# Side chains at the interface of a corrinoid adenosyltransferase minibinder

The target is a corrinoid adenosyltransferase from unclassified Mycoplasmatota: MKIYTKKGDSGETDLLVRRVKKNDLHIEVNGQIDEVMATILVAKQHINDQKTLEILDQIHYTFYQMAYEIALDDINQCKVFEKDVDFLENEIDSMDEKLEKLTKFIQLDENPAQAWLNMCRVKSRALERVLVELDSHKKINPYTLKYVNRLSDFFFTLGRSH

The starting design is a 63-residue minibinder: EIIRITLETPEGLQFLYFLLNLLSASDDDDDDDDDDDDDNYVVVNEKGDLVVKYNGKIYIFEN

Folding the sequences together gives this model.
């Protein structure tokens, strides 16, 4: 499929209404988004379960929407929604039904898949910190904050399942 | 040149992400905002579309 067309039409100056200015914090957020996405792709190299791979692909796709939303920088143009948070919560609940209750601290390091899923958890927490900081300067989409918060729980639970 | 990219498909969104990361890498240590190199930028047009200028090309991301 082609992702572009070459249609030269009217002048670009008529299209410029609002300049989105990048600052150091937006750059940091973009970098942290990229780190989570890259880490998910590494984790996928160690996972053979097709259902799990599809879930990770959906999360990866949601991160593209998140990057788009951050670039728009407009609370009226949100791209992460309540349904995206619901998706994570439903998957966590589904896995929890099959897992034993935790009664002690565990390490997620028994195999490469588990270790890299734990790294996804760590990177999700790092992203959450910069998003919270961004939100403190200018309110961002609360579902994005909730999504990333839930995502660390998701990766923890998924790591326990591997 | 003006290139229109649809965001109705995953490929357009992936390309937007790629460009945004290129812009971030280019702008780390310096801003050179007056020369031929030009005015790489990210803006939102009247229709709410994200418009990215990179290396002399203008990409309009339509949803």
């Amino acid at each position: 499929m082609k992702i572009y067309t070459k249609k030269g039409d009217s002048g670009e100056t008529d299209l410029l209404v609002r300049r989105v200015k990048k600052n150091d914090l937006h750059i940091e957020v973009n970098g942290q988004i990229d780190e989570v996405m890259a880490t998910i792709l590494v984790a996928k190299q160690h996972i053979n379960d097709q259902k799990t791979l599809e879930i990770l692909d959906q999360i990866h796709y949601t991160f593209y929407q998140m990057a788009y939303e951050i670039a728009l920088d407009d609370i009226n143009q949100c791209k992460v929604f309540e349904k995206d948070v619901d998706f994570l919560e439903n998957e966590i609940d589904s896995m929890d039904e099959k897992l034993e209750k935790l009664t002690k601290f565990i390490q997620l390091d028994e195999n490469p898949a588990q270790a890299w899923l734990n790294m996804c958890r760590v990177k999700s927490r790092a992203l959450e910190r910069v998003l919270v900081e961004l939100d403190s300067h200018k309110k961002i989409n609360p579902y994005t904050l909730k999504y990333v918060n839930r995502l660390s729980d998701f990766f923890f639970t998924l790591g326990r399942s591997h | 040149e003006i290139i229109r990219i649809t965001l109705e498909t995953p490929e357009g969104l992936q390309f937007l992400y790629f460009l945004l990361n290129l812009l971030s890498a280019s702008d780390d240590d310096d801003d050179d905002d007056d020369d031929d190199d030009d005015d790489n930028y990210v803006v939102v047009n009247e229709k709410g579309d994200l418009v990215v200028k990179y290396n002399g090309k203008i990409y309009i991301f339509e949803n």

The site has two main parts. The binder's helix lies against a helical face containing target M37, Y61, Y64 and Y68, while its second strand pairs with the target's backbone along V17 to V20. Nothing here was measured: structures and outcomes alike come from computer prediction.

Each variant is made from the best design so far and compared with it. Mutated positions always belong to the binder.

## The second strand and the helix flank

We begin with N45L and E46L. N45, on the second strand, grazes target L15 and V17, and E46, in the following loop, rests on V17. The prediction is a probable impairment. The binder has no reliable placement, perhaps because two leucines suit this turn poorly.

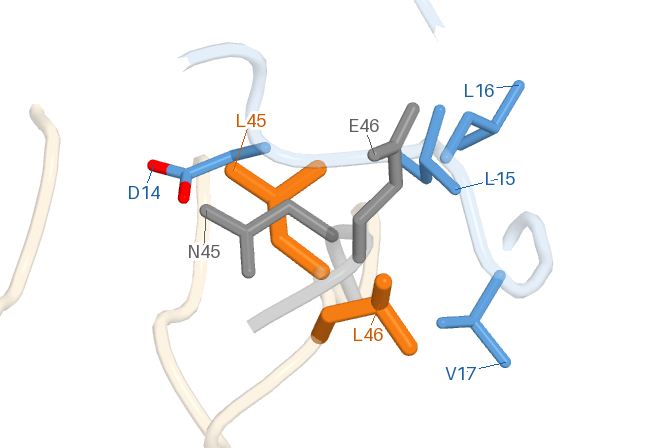
N45L and E46L near target D14, L15, L16 and V17, with old side chains gray, new ones orange and target residues blue. Here and below, any dashes link polar atoms that lie close in one sampled model; some don't hold up in repeat predictions, and the text doesn't count them.

Next, L20F is paired with N45D. L20, in the helix, sits against target A71. Predicted binding is impaired, again without a dependable pose. A ring may crowd A71, but both variants so far also remove N45, so the cause is uncertain.

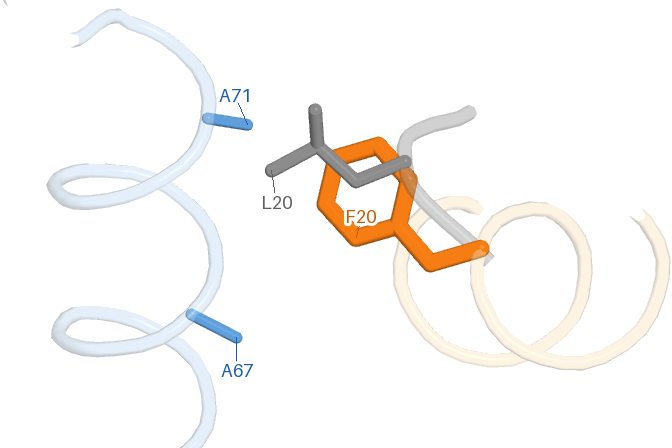
L20F beside target A67 and A71.

Y41S trims a second-strand tyrosine that only brushes target R19. In the model, it appears neutral and is not kept. Serine brushes R19 too, suggesting that the ring adds little.

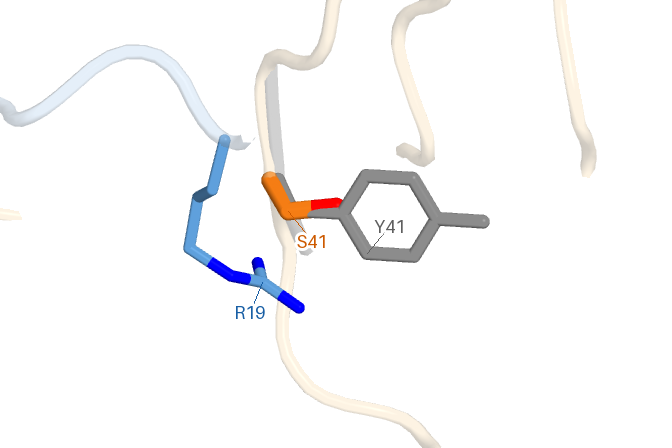
Y41S beside target R19.

## The first strand and the ends of the helix

R4T, L7Y, Q14V and G48L come together. R4 pairs with the backbone of target T5 and forms a salt bridge with D9. L7 and Q14 touch target Y68 and Y64, respectively, and G48's backbone hydrogen-bonds to target Q77. Computationally, this variant binds far less favorably, with no trustworthy pose. The lost charge or a leucine in place of flexible glycine could each contribute.

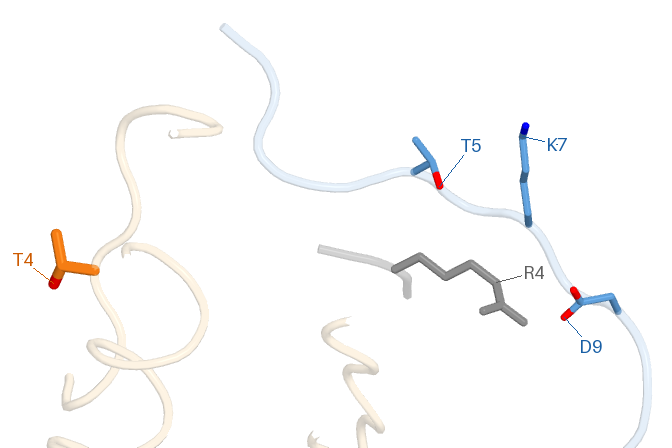
R4T, overlaid on the earlier design's pose, with target T5, K7 and D9.

L23A shortens a helix residue that skims target K22. The prediction is a probable wash, and L23 stays. The pose shifts and alanine makes no lasting contact, so this position seems peripheral.

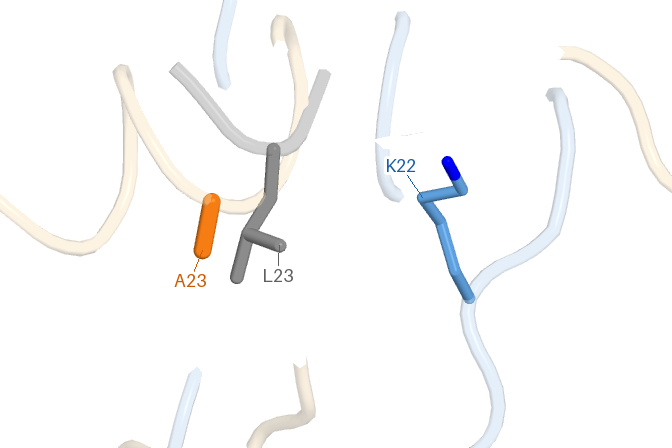
L23A near target K22.

E11D and Q14M alter the early helix, where E11 lies against target M1 and I3, and Q14 against Y64. Predicted binding is preserved, and neither is adopted. In a shifted pose, D11 loses its contacts while M14 still meets Y64, suggesting that this contact needs no amide.

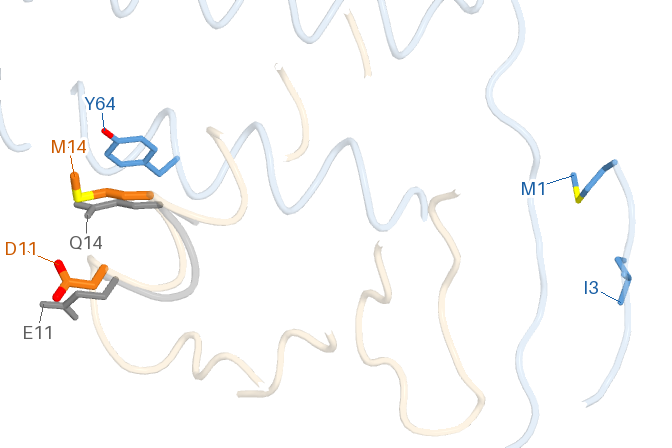
Q14M and E11D with target M1, I3 and Y64.

I5W enlarges a first-strand residue that rests on target I3 and Y4. In the model, it appears to compromise binding severely, leaving no credible pose. This lone mutation suggests that tryptophan is too bulky here, or disturbs the binder's own fold.

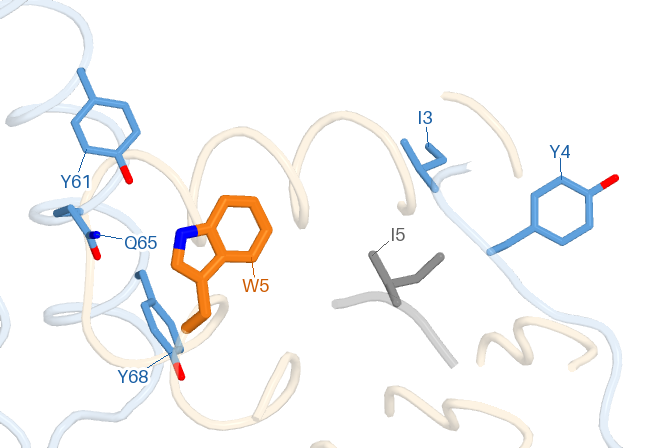
I5W, overlaid on the earlier design's pose, with target I3, Y4, Y61, Q65 and Y68.

## The middle of the helical face

Y17W and L50Q change two central residues. Y17 hydrogen-bonds to target D34 and lies against D34, M37 and Y64. L50, on the third strand, nestles among target Y68, A71 and L72. Computationally, the pair binds far less favorably and cannot be placed reliably. An oversized ring or a polar amide on a hydrophobic patch could explain it.

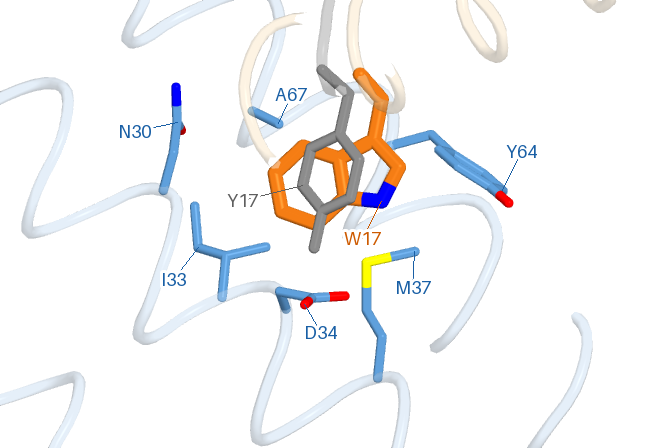
Y17W with target N30, I33, D34, M37, Y64 and A67.

Y17F alone removes the hydroxyl that bonds to target D34. The prediction is a probable improvement, and this becomes the best design so far. F17 still touches D34, M37 and Y64 and adds I33 and A67. As the pose shifts, binder N21, L23 and S24 reach target N30, V20 and I27, respectively, while binder L13 leaves Y64. Fitting this largely nonpolar pocket seems worth more than the hydrogen bond.

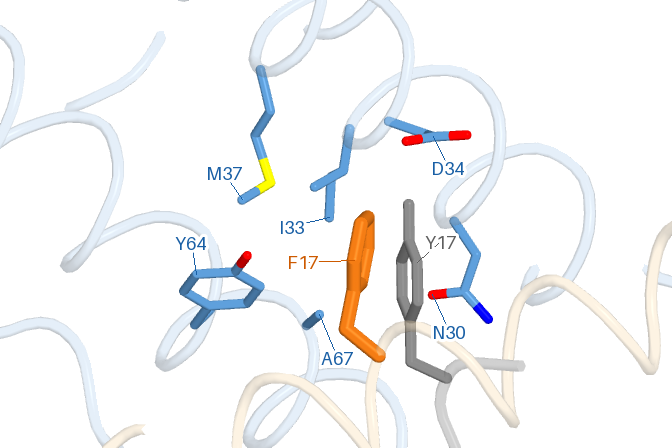
Y17F with target N30, I33, D34, M37, Y64 and A67.

## The rim of the site

S24Y and N63D follow. S24, late in the helix, touches target I27, and the terminal N63 grazes target Y68 and K79. Predicted binding is improved, and both are carried forward. Y24 spans target V20, I27 and N30, while D63 meets Y68 and forms a salt bridge with K79. The pose shifts: binder N21 and G48 gain hydrogen bonds to target N30 and Q77, though binder V42 loses one to R18. Wider coverage and complementary charge may both help.

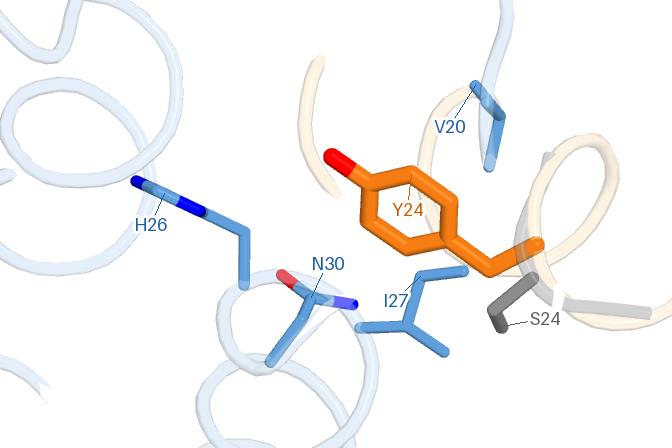
S24Y with target V20, H26, I27 and N30.

Y24L replaces the ring lying across target V20, I27 and N30. In the model, it appears to compromise binding. Leucine holds I27 and N30 but misses V20, so tyrosine's reach probably matters.

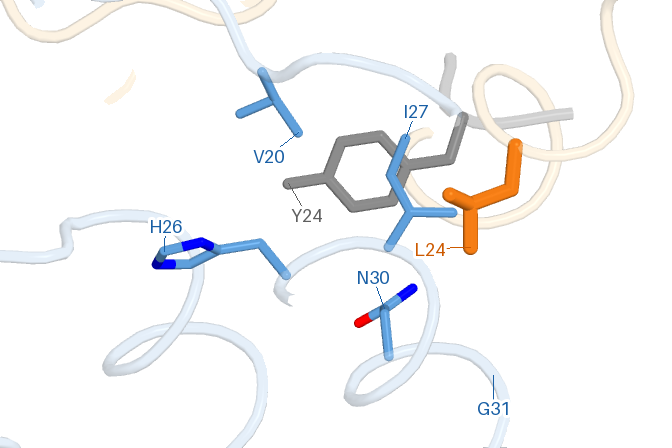
Y24L with target V20, H26, I27, N30 and G31.

Q14R puts a charge where glutamine rests on target Y64. Computationally, it binds comparably, and Q14 remains. Arginine, like methionine, keeps the contact, suggesting that several long side chains will serve.

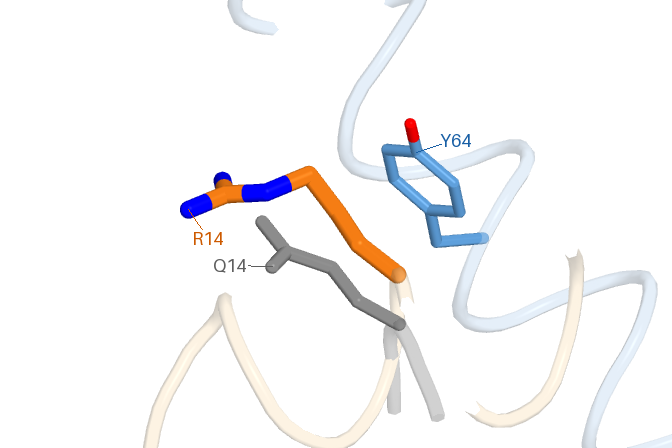
Q14R beside target Y64.

I2T and E46K change first-strand and loop residues that currently have no persistent target contact. The prediction is a probable wash, and neither is kept. T2 stays clear and K46 only skims target E12, probably too lightly for the opposite charges to matter.

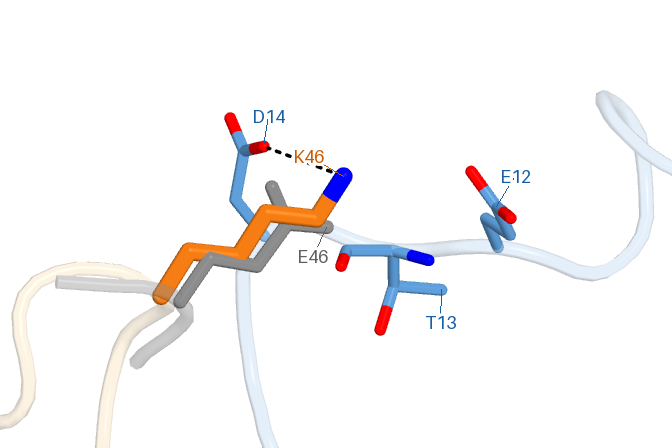
E46K near target E12, T13 and D14.

The next variant combines L23A, Y24F, D37P and D39A. L23 touches target V20, and Y24 covers V20, I27 and N30. In the acidic loop, D37 is free, while D39 forms a salt bridge with target R19. Predicted binding is impaired. F24 retains only I27, both alanines lose contact, P37 grazes target M1, and binder G48 loses its bond to Q77. The losses may add up.

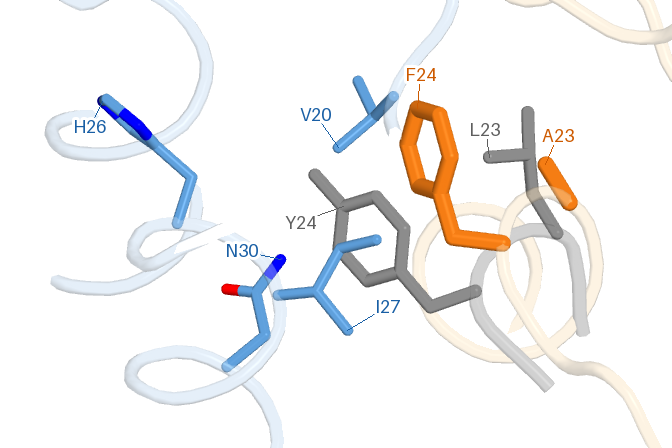
Y24F and L23A with target V20, H26, I27 and N30.

D31E lengthens a loop residue with no regular partner on the target. In the model, it appears neutral and is not adopted. Glutamate just reaches target K22, apparently to little effect.

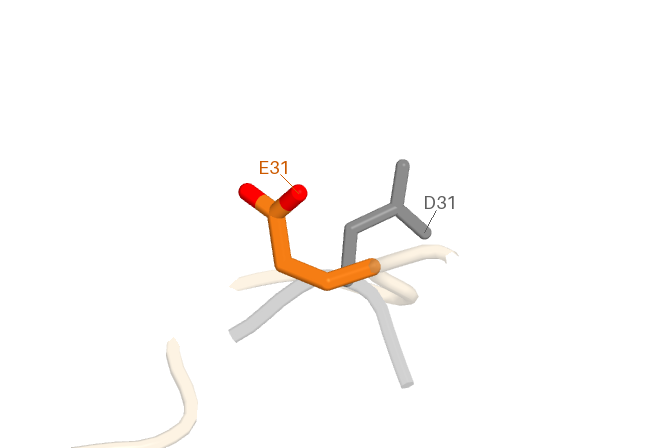
D31E, with no target residue close enough to be drawn.

Now consider Q14N, L16M, Y24F and D39Y. Q14 and L16 touch target Y64 and Y68, Y24 spans V20, I27 and N30, and D39 pairs with R19. Computationally, this variant binds far less favorably. N14 gains a hydrogen bond to Y64 and M16 stays on Y68, but F24 misses V20, and Y39 trades the salt bridge for contact with target K2. The pose shifts, taking binder P10 off target Y61 and L13 off Y68. Both Y24F variants also remove D39, so their effects cannot be separated.

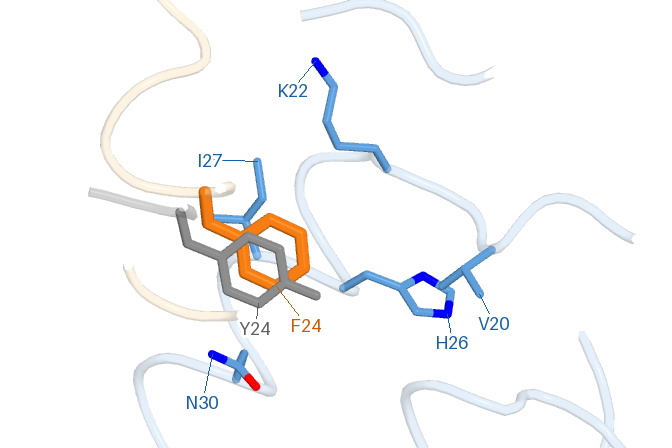
Y24F with target V20, K22, H26, I27 and N30.

## Around target Y68 and the paired strands

I2T, L7A, L16M and V43A are made together. I2 has no stable contact, L7 and L16 both touch target Y68, and V43, on the second strand, touches target V17. The prediction is a probable improvement, and all four are carried forward. T2 remains free, A7 keeps Y68, M16 adds target A67, and A43 meets target R19. Smaller or more flexible side chains may ease the fit, but no single mutation can be credited.

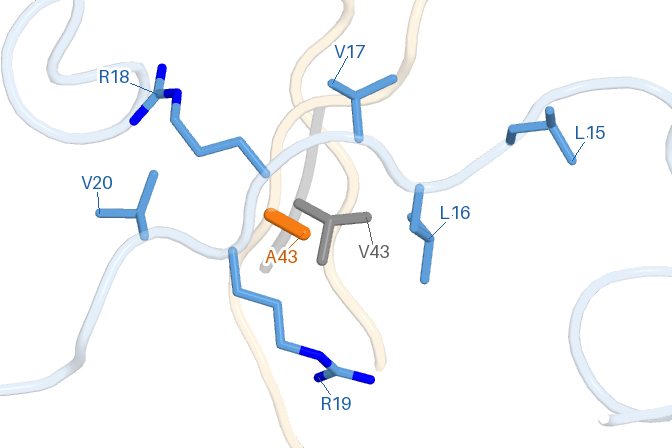
V43A beside target L15 through V20.

M16L, D30R, A43E and L50T come next. M16 touches target A67 and Y68, the loop residue D30 is free, A43 meets target R19, and L50 lies among target Y68, A71 and L72. Predicted binding is greatly impaired, with no reliable pose. A polar replacement for L50 again accompanies a large loss, which makes it a suspect, though it is never tested alone.

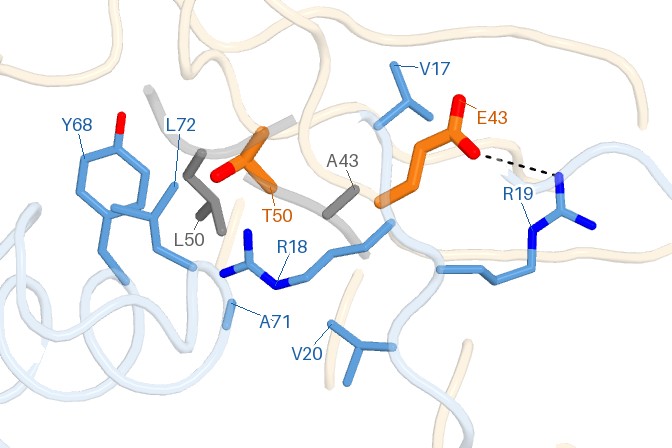
A43E and L50T with target V17 through V20, Y68, A71 and L72.

A7L and M16L restore two leucines at positions facing target Y68, alongside V42I and V51I. V42 pairs with the backbone of target V20, and V51 touches target L16. In the model, the set appears neutral and is not kept. The pose shifts and both leucines meet Y68, though binder L16 misses A67. I42 adds packing on V20, I51 loses contact, and binder D63 swaps its hydrogen bond to Y68 for packing. Unless these effects cancel, A7 and M16 seem dispensable.

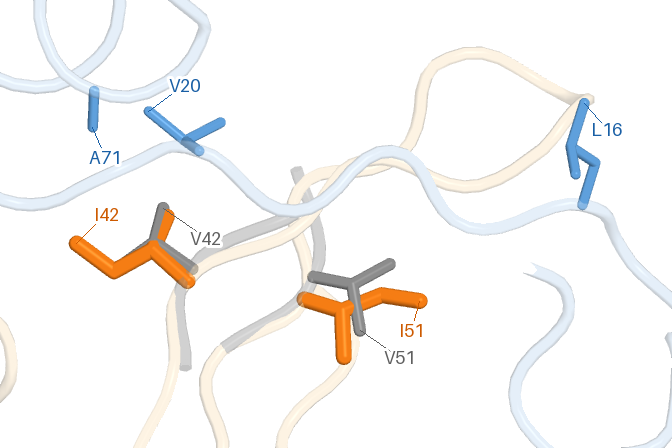
V42I and V51I with target L16, V20 and A71.

## What this target wants

The best design overall carries I2T, L7A, L16M, Y17F, S24Y, V43A and N63D. It is predicted to bind far better than the start, with a confidently modelled interface: ETIRITAETPEGLQFMFFLLNLLYASDDDDDDDDDDDDDNYVAVNEKGDLVVKYNGKIYIFED

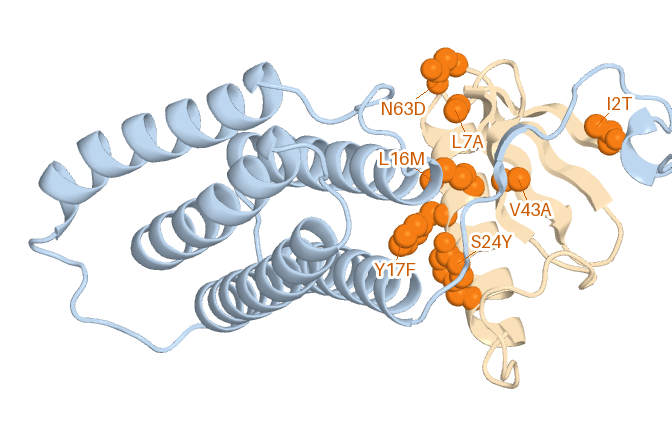
The final complex, with the target pale blue, the binder pale orange and side chains that differ from the start as orange spheres.

The predictions favor a hydrophobic center on the binder: phenylalanine at 17 against target I33, M37, Y64 and A67, supported by L13, L20 and L50 around target Y68 and A71. Position 16 takes methionine or leucine, and position 14 accepts several long side chains.

At the rim, they favor tyrosine at 24 over target I27 and N30, with N21 hydrogen-bonding to N30 and, less certainly, aspartate at 63 opposite target K79. Binder residues 42, 44 and 46 pair backbone to backbone with the target's L15 to V20 stretch, and G48 bonds to target Q77.

The clearest things to avoid are tryptophan at 5 and leucine at 24, each predicted to weaken binding on its own. Polar residues at 50, phenylalanine at 20 or 24, tryptophan at 17, and replacing N45, G48 or D39 also look risky, though that evidence comes only from combined mutations.